# Nanobody variants against a Bacteroidota helix-turn-helix domain protein

Target sequence: MSKIKEPTYEDVRKELSEEEIVESFVFRSTMTAEERKQADEEFRKLRFERLKEMSDEQILQSELMRMKLLMKDYFNQSEFMASYSFSSQLKQYIGLLKKSSTDFAADLDIHKTKLSRILNDKESPNLELMYRLEHHSNNMIPATYWYRLHSRKLEEDIKLDTEKRAVEYKRVKNKLTFKKSA

Starting nanobody, numbered sequentially along the chain: QVQLVESGGGLVQAGGSLRLSCAASGATFPILTMTWFRQAPGKEREFVAAVAPLDGYTTYLPSVKGRFTISRDNAKNTVYLQMSSLKPEDTAVYYCGGSYLYLAYRAEFVDYWGQGTQVTVSS

Structure prediction before any mutation:
């Protein structure tokens, strides 16, 4: 007699560790409004109890997963947001580690001055750094995500760059012209 | 660094309401999880509420859910705690906090603290 599989501690821990697969702890769409409210309340209690039991390693893993998923959601939007710049997200990444910037720079085999310049938008990140970040996170945040954050900032810079655009326009000769069809 | 300054505390009757404010300085406010903790005399600092950066997700201590509402205004670098249906057991010093973690439910996860504001609920 096995009617409903109840989650074990390992099932709950696995779901926390493998957030990338949105396994439905979600209730069926046929639930009444009252059933949904009761289930939501019970889920909140379980989630809070799980938070209190999480190890530092599990917390870090959850934080990285959330960071990745928020980046993924951002990539589905068209608008640039400054909080999703490479430097802002790297500040977030370093901040959740509770390590000094000097120690973090050493972990990535880069000079602390280079890291500081990247964090302050004085120097663009390169692919080597993005590969090291990917590996450092144990592949939790892919290098392609770090690249997409940076490329969106560059696109925004192009859209807003009226000064350099005006300078470069003056250097063009014989601009193409087209008749408007009526 | 980030500096946090709370205001809005005071004395209120049971069942009453208060709104706490926390003004933040510093460029990192938009990427911080903003939190409220409280500390009653002789007790440890206790998580009350948090509002995440970016998506604005909120988390509450179960005993205050439905009575307290946390919100943030990134344009003003300010976080708020609207407290209603106050009880004597809500009496505490309330601290604003900022954390780089989304799961900022423990005091040791908080990177920046305010100085606190007293809330006293009389019976």

All structures and effects described here are model predictions, unverified by experiment.

## L54I/Y100D/A104L/D111K

L54I/Y100D/A104L/D111K left the nanobody a far weaker predicted binder than the starting design, which remained the baseline. No reliable pose emerged. L54 had rested on target L70 and Y84, Y100 on G95, and A104 had lacked a steady partner. D111 had formed a salt bridge with target K98, so lysine may have turned attraction into repulsion.

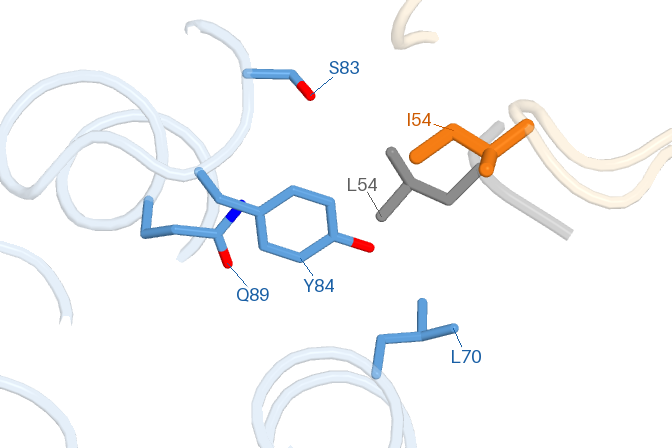
L54I near target L70, S83, Y84 and Q89, with the old side chain gray, the new one orange and target residues blue. Here and below, any dashes link polar atoms that lie close in one sampled model; the text follows the consensus of the predictions, so the two can differ.

## S99Q/Y102W

Comparing S99Q/Y102W with the baseline, predicted binding heavily favored the baseline. S99 had only grazed target K98, while Y102 had lain against R66 and L70, its backbone hydrogen-bonded to E63. Both replacements added bulk to CDR3, but the model could not place the variant with confidence, leaving the cause open.

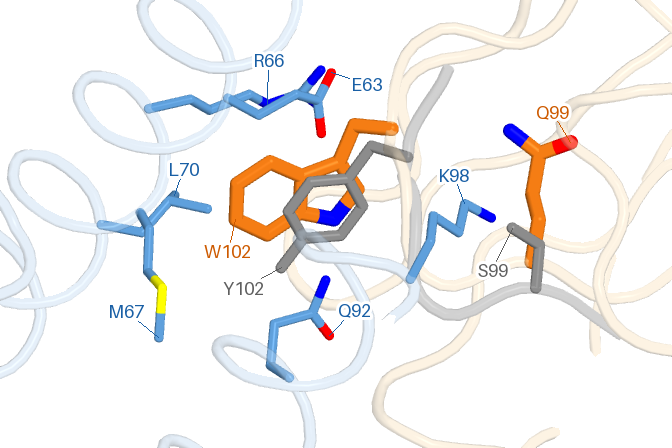
Y102W and S99Q near target E63, R66, L70 and K98.

## T28D/T33S/Y57R/F109L

For the T28D/T33S/Y57R/F109L variant, the interface was predicted to bind much worse, and its geometry was uncertain. T28 and T33 had made no steady contacts, and F109 had packed against target I59. Y57 had brushed target R47, so arginine there may have brought like charges together.

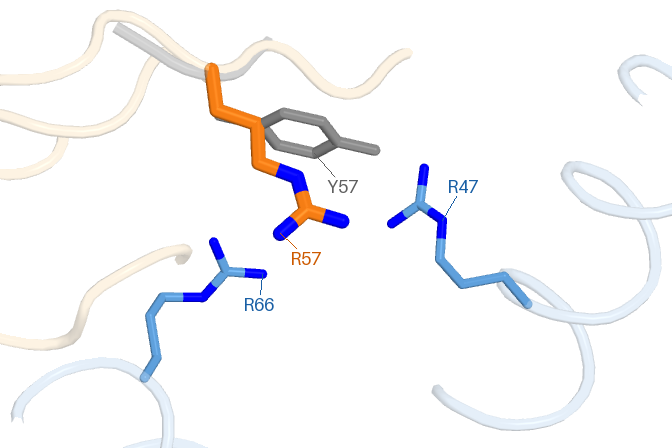
Y57R, laid onto the baseline pose, near target R47 and R66.

## I31L/Y57Q/Y100M/Y102W

In silico, the affinity of I31L/Y57Q/Y100M/Y102W declined relative to the baseline. In CDR1, I31 had touched target S83, K91 and Q92, whereas leucine reached only K91. Q57 grazed target R66, and M100 kept G95 while adding a backbone hydrogen bond to Q92. W102 gained a hydrogen bond to target E63 but left L70. Since tryptophan allowed a pose here, S99Q became the likelier problem in S99Q/Y102W.

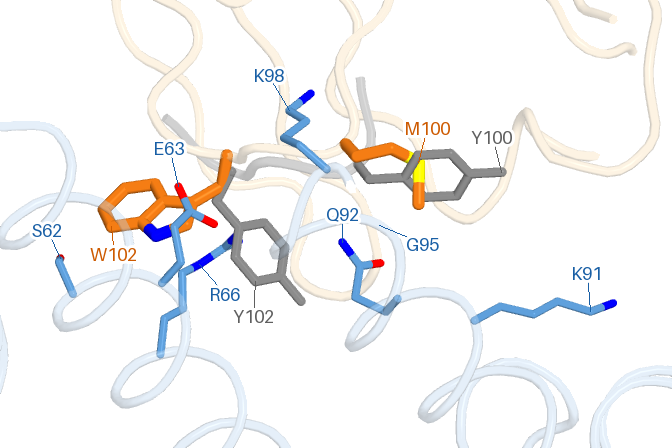
Y102W and Y100M near target E63, R66, Q92 and G95.

## S99T/Y100E/Y102N

S99T/Y100E/Y102N made the nanobody a much weaker binder in the model, with no dependable pose. The rings that had covered target G95, R66 and L70 gave way to polar side chains, and position 99 gained a branch. Burying a carboxylate against G95 could have been costly, as with Y100D, though neither was tested alone.

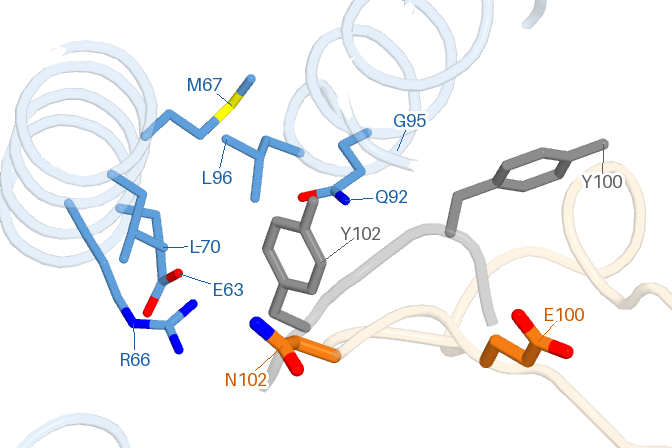
Y102N and Y100E near target E63, R66, L70 and G95.

## L54F/L103Y/F109R

Between L54F/L103Y/F109R and the baseline, the predicted binding advantage went to the baseline. In CDR2, F54 kept target L70 and Y84 and added S83 and Q92. Y103 retained leucine's contacts with target L51 and E63 and added S62. R109 stayed on target I59, trading a backbone hydrogen bond with K98 for bonds to D56 and the M54 backbone. These richer contacts did not explain the decline.

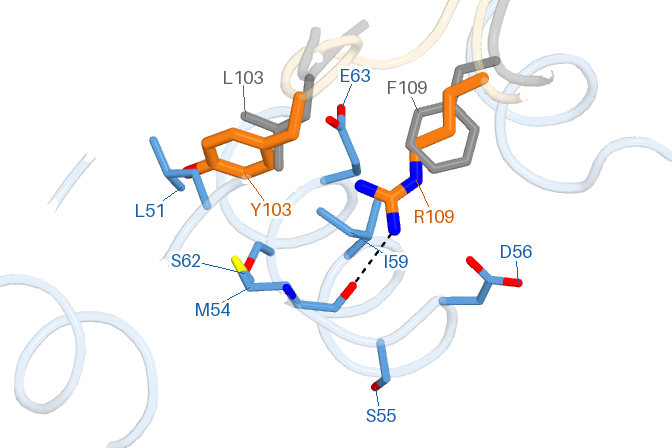
L103Y and F109R near target L51, M54, D56, I59, S62 and E63.

## I31A/Y57L/Y100N/L101Y

The I31A/Y57L/Y100N/L101Y interface was expected to bind worse than the baseline's. L57 still grazed target R47, and N100 still touched G95. Y101 extended leucine's packing on target E63 and L96 to I59 and K98, and hydrogen-bonded to the L96 backbone. Alanine, however, lost all of I31's contacts, which may have outweighed those gains.

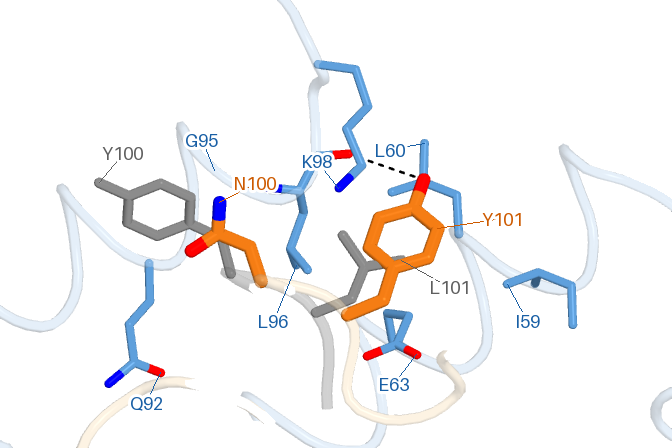
L101Y and Y100N near target I59, E63, G95, L96 and K98.

## I31F/Y57F/L101I/Y102N

The computed affinity of I31F/Y57F/L101I/Y102N fell below the baseline's. F31 touched only target S88, suggesting that a ring fitted isoleucine's site poorly, and F57 merely brushed R66. I101 exchanged target L96 for K98, while N102 gained a hydrogen bond to E63 but lost L70. Giving up these hydrophobic partners may also have hurt.

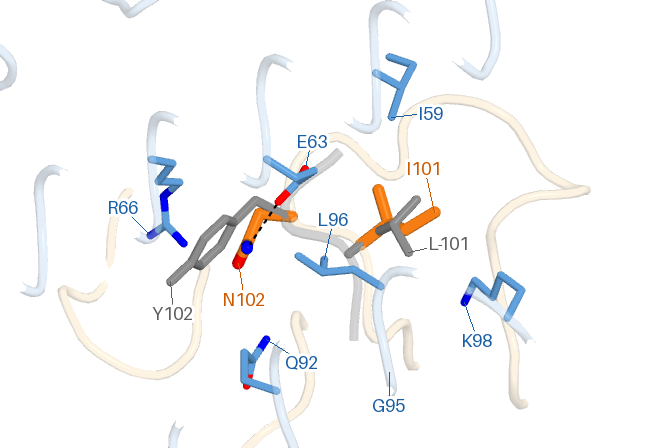
Y102N and L101I near target E63, R66, L96 and K98.

## T28D/Y57R/Y105F

T28D/Y57R/Y105F left the nanobody a far weaker predicted binder that the model could not seat reliably. Y105 had packed on target L51 and hydrogen-bonded to its backbone, a bond phenylalanine's ring cannot make. T28D and Y57R had also appeared together in an earlier setback, so either remained suspect.

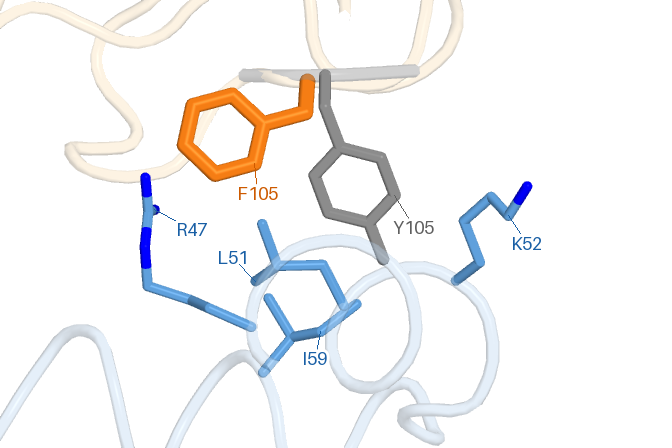
Y105F, laid onto the baseline pose, near target R47, L51, K52 and I59.

## T28D/L54F/Y105F/F109R

Against the baseline, T28D/L54F/Y105F/F109R held the advantage in predicted binding, and it became the new baseline. D28 formed a salt bridge with target K91, where threonine had made no steady contact. F54 added target S83 to L70 and Y84, and F105 gave up its hydrogen bond but packed on both F48 and L51. R109 stayed on target I59 and bonded to the backbone of L51, K52 and M54, as suits a long hydrogen-bond donor near a helix end.

Each replacement had already appeared in a losing variant. That shifted suspicion toward Y57R and L103Y, although combinations could also have mattered.

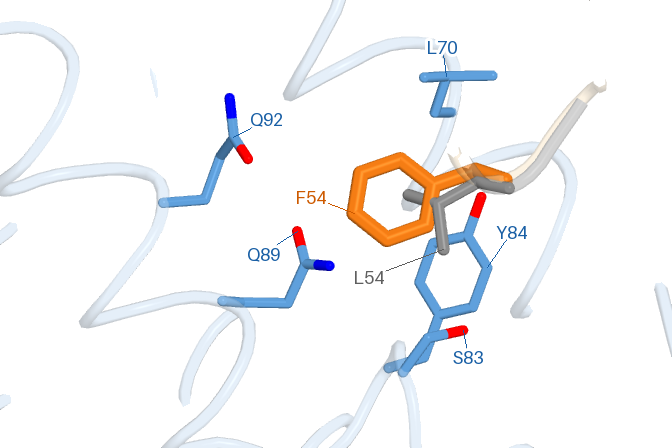
L54F near target L70, S83, Y84, Q89 and Q92.

## Y102F/R106W

For the Y102F/R106W variant, the modelled interface bound better, and both replacements were carried forward. F102 preserved tyrosine's packing on target R66 and its backbone bond to E63, suggesting that the hydroxyl was dispensable. R106 had only skimmed target K52 and E53, whereas tryptophan lay against F48, L51 and K52. This hydrophobic coverage may have helped, although framework residues F47 and L61 lost contact with target F48.

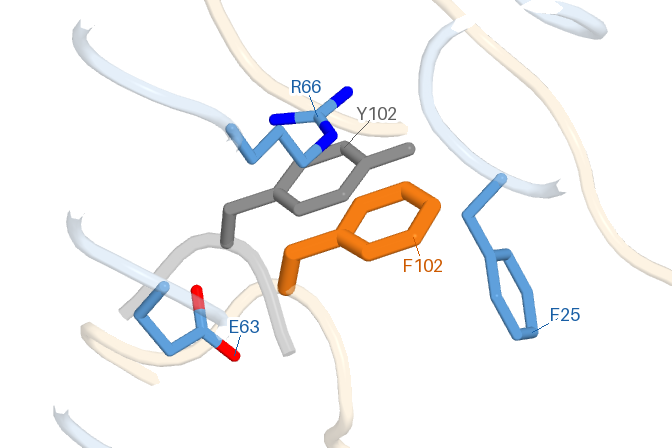
Y102F near target F25, E63 and R66.

## F54Y/W106R/D111H

In silico, the affinity of F54Y/W106R/D111H improved on the baseline, which it replaced. Y54 packed on target L70, S83 and Y84 and gained hydrogen bonds to Q89 and Q92, a plausible benefit of adding a hydroxyl beside polar amides. H111 exchanged the salt bridge with target K98 for a hydrogen bond to the G95 backbone. Restored R106 only grazed target K52, so tryptophan's packing was not essential. Elsewhere, binder D28 regained its salt bridge with target K91.

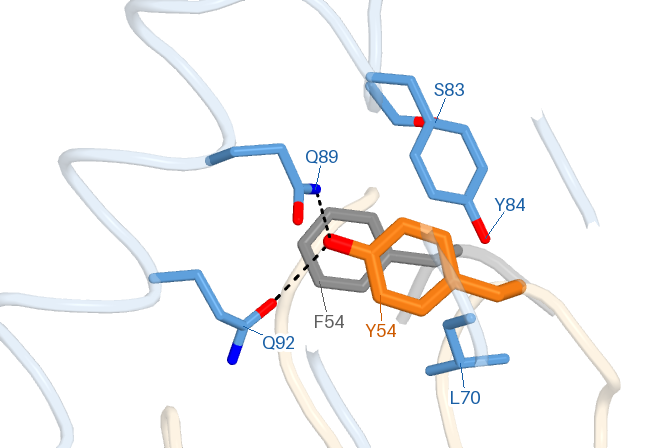
F54Y near target L70, S83, Y84, Q89 and Q92.

## Y54D/F102R

Y54D/F102R left the nanobody a weaker predicted binder than the baseline. D54 kept only target L70, losing the ring's other packing and its hydrogen bonds to Q89 and Q92. R102 retained the backbone bond to target E63 but placed a positive charge beside R66. Lost coverage and repulsion could both have contributed.

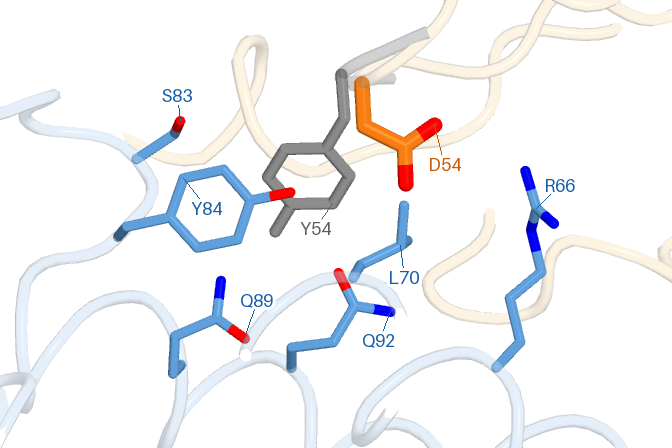
Y54D near target L70, S83, Y84, Q89 and Q92.

## I31T/L101I/F105G

Comparing I31T/L101I/F105G with the baseline, computed binding strongly favored the baseline, and the variant's placement was unresolved. I31 had nestled among target S83, S88, K91 and Q92, L101 against E63 and L96, and F105 against F48 and L51. Making the first polar, reshaping the second and removing the third side chain probably disrupted too much packing.

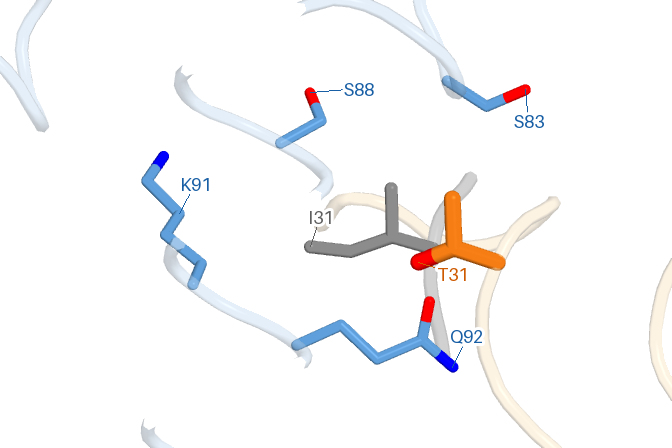
I31T near target S83, S88, K91 and Q92.

## D28Q/Y54S/F102K/R109Q

The D28Q/Y54S/F102K/R109Q interface was predicted to bind far worse, with no trustworthy pose. Q28 lacked the charge that had paired with target K91, and S54 was probably too short to span L70 and Y84. K102 risked repelling target R66, and Q109 shortened the side chain that had rested on I59. Their separate effects could not be distinguished.

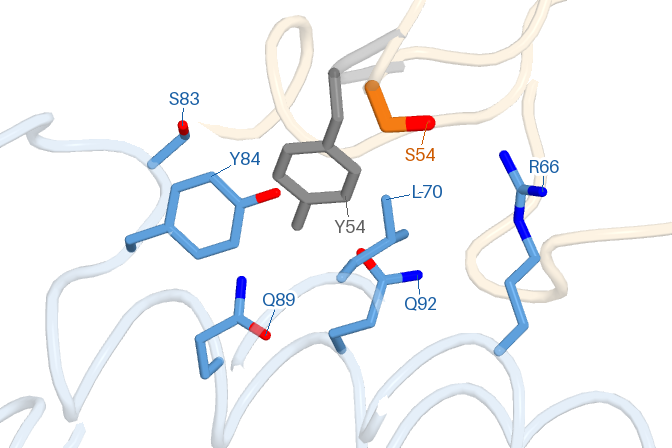
Y54S, laid onto the baseline pose, near target L70, S83, Y84, Q89 and Q92.

## D55E/F105N

The predicted affinity of D55E/F105N dropped sharply relative to the baseline, and the model found no convincing arrangement. Glutamate kept the charge that had paired D55 with target R66 but changed its reach. Asparagine replaced the ring covering target F48 and L51 with a small polar group, arguably the greater disruption.

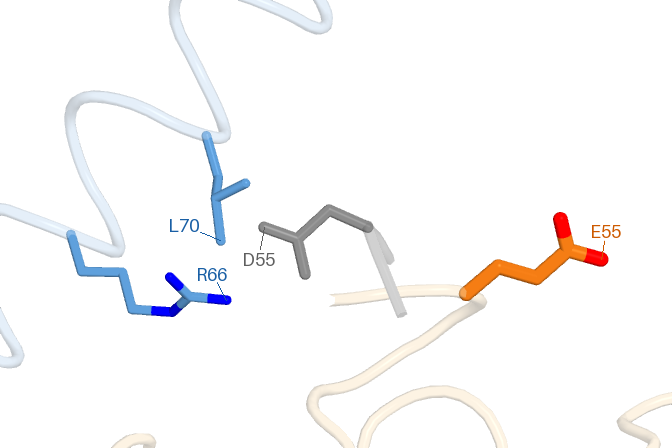
D55E, laid onto the baseline pose, near target R66 and L70.

## What the predictions favor

The best design came from the F54Y/W106R/D111H variant and differed from the start by T28D/L54Y/Y102F/Y105F/F109R/D111H. Its predicted binding was far better than the starting nanobody's, and its interface was modelled with confidence.

Final sequence: QVQLVESGGGLVQAGGSLRLSCAASGADFPILTMTWFRQAPGKEREFVAAVAPYDGYTTYLPSVKGRFTISRDNAKNTVYLQMSSLKPEDTAVYYCGGSYLFLAFRAERVHYWGQGTQVTVSS

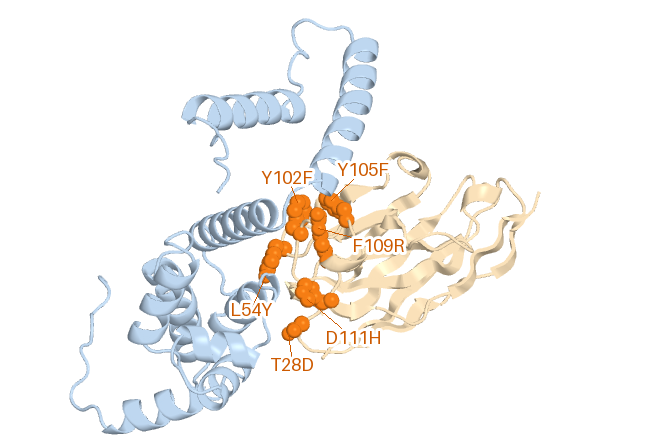
The final complex, with the target pale blue, the binder pale orange and side chains that differ from the start shown as orange spheres.

Because replacements were always grouped, preferences at individual positions remain inferences. The predictions favor an aromatic ring at binder position 54 over target L70 and Y84, ideally a tyrosine that also reaches Q89 and Q92. They favor phenylalanine at 102 against target R66 and at 105 against F48 and L51. Binder I31 suits the patch around target K91 and Q92, while Y100 and L101 cover G95 and L96. The backbone of binder residues 102 and 103 bonds to target E63, and framework residues F47, L61 and P62 help enclose target F48.

Among polar contacts, the models favor aspartates at binder positions 28 and 55, facing target K91 and R66. Arginine at 109, lying on target I59, and histidine at 111, bonding to the G95 backbone, also fit.

The predictions argue against positive charge at binder positions 57 and 102, near the target's arginines, and against lysine at 111, near K98. Acids at 100, larger residues at 99, departures from I31, and small side chains at 54 or 105 appeared only in variants predicted to bind worse.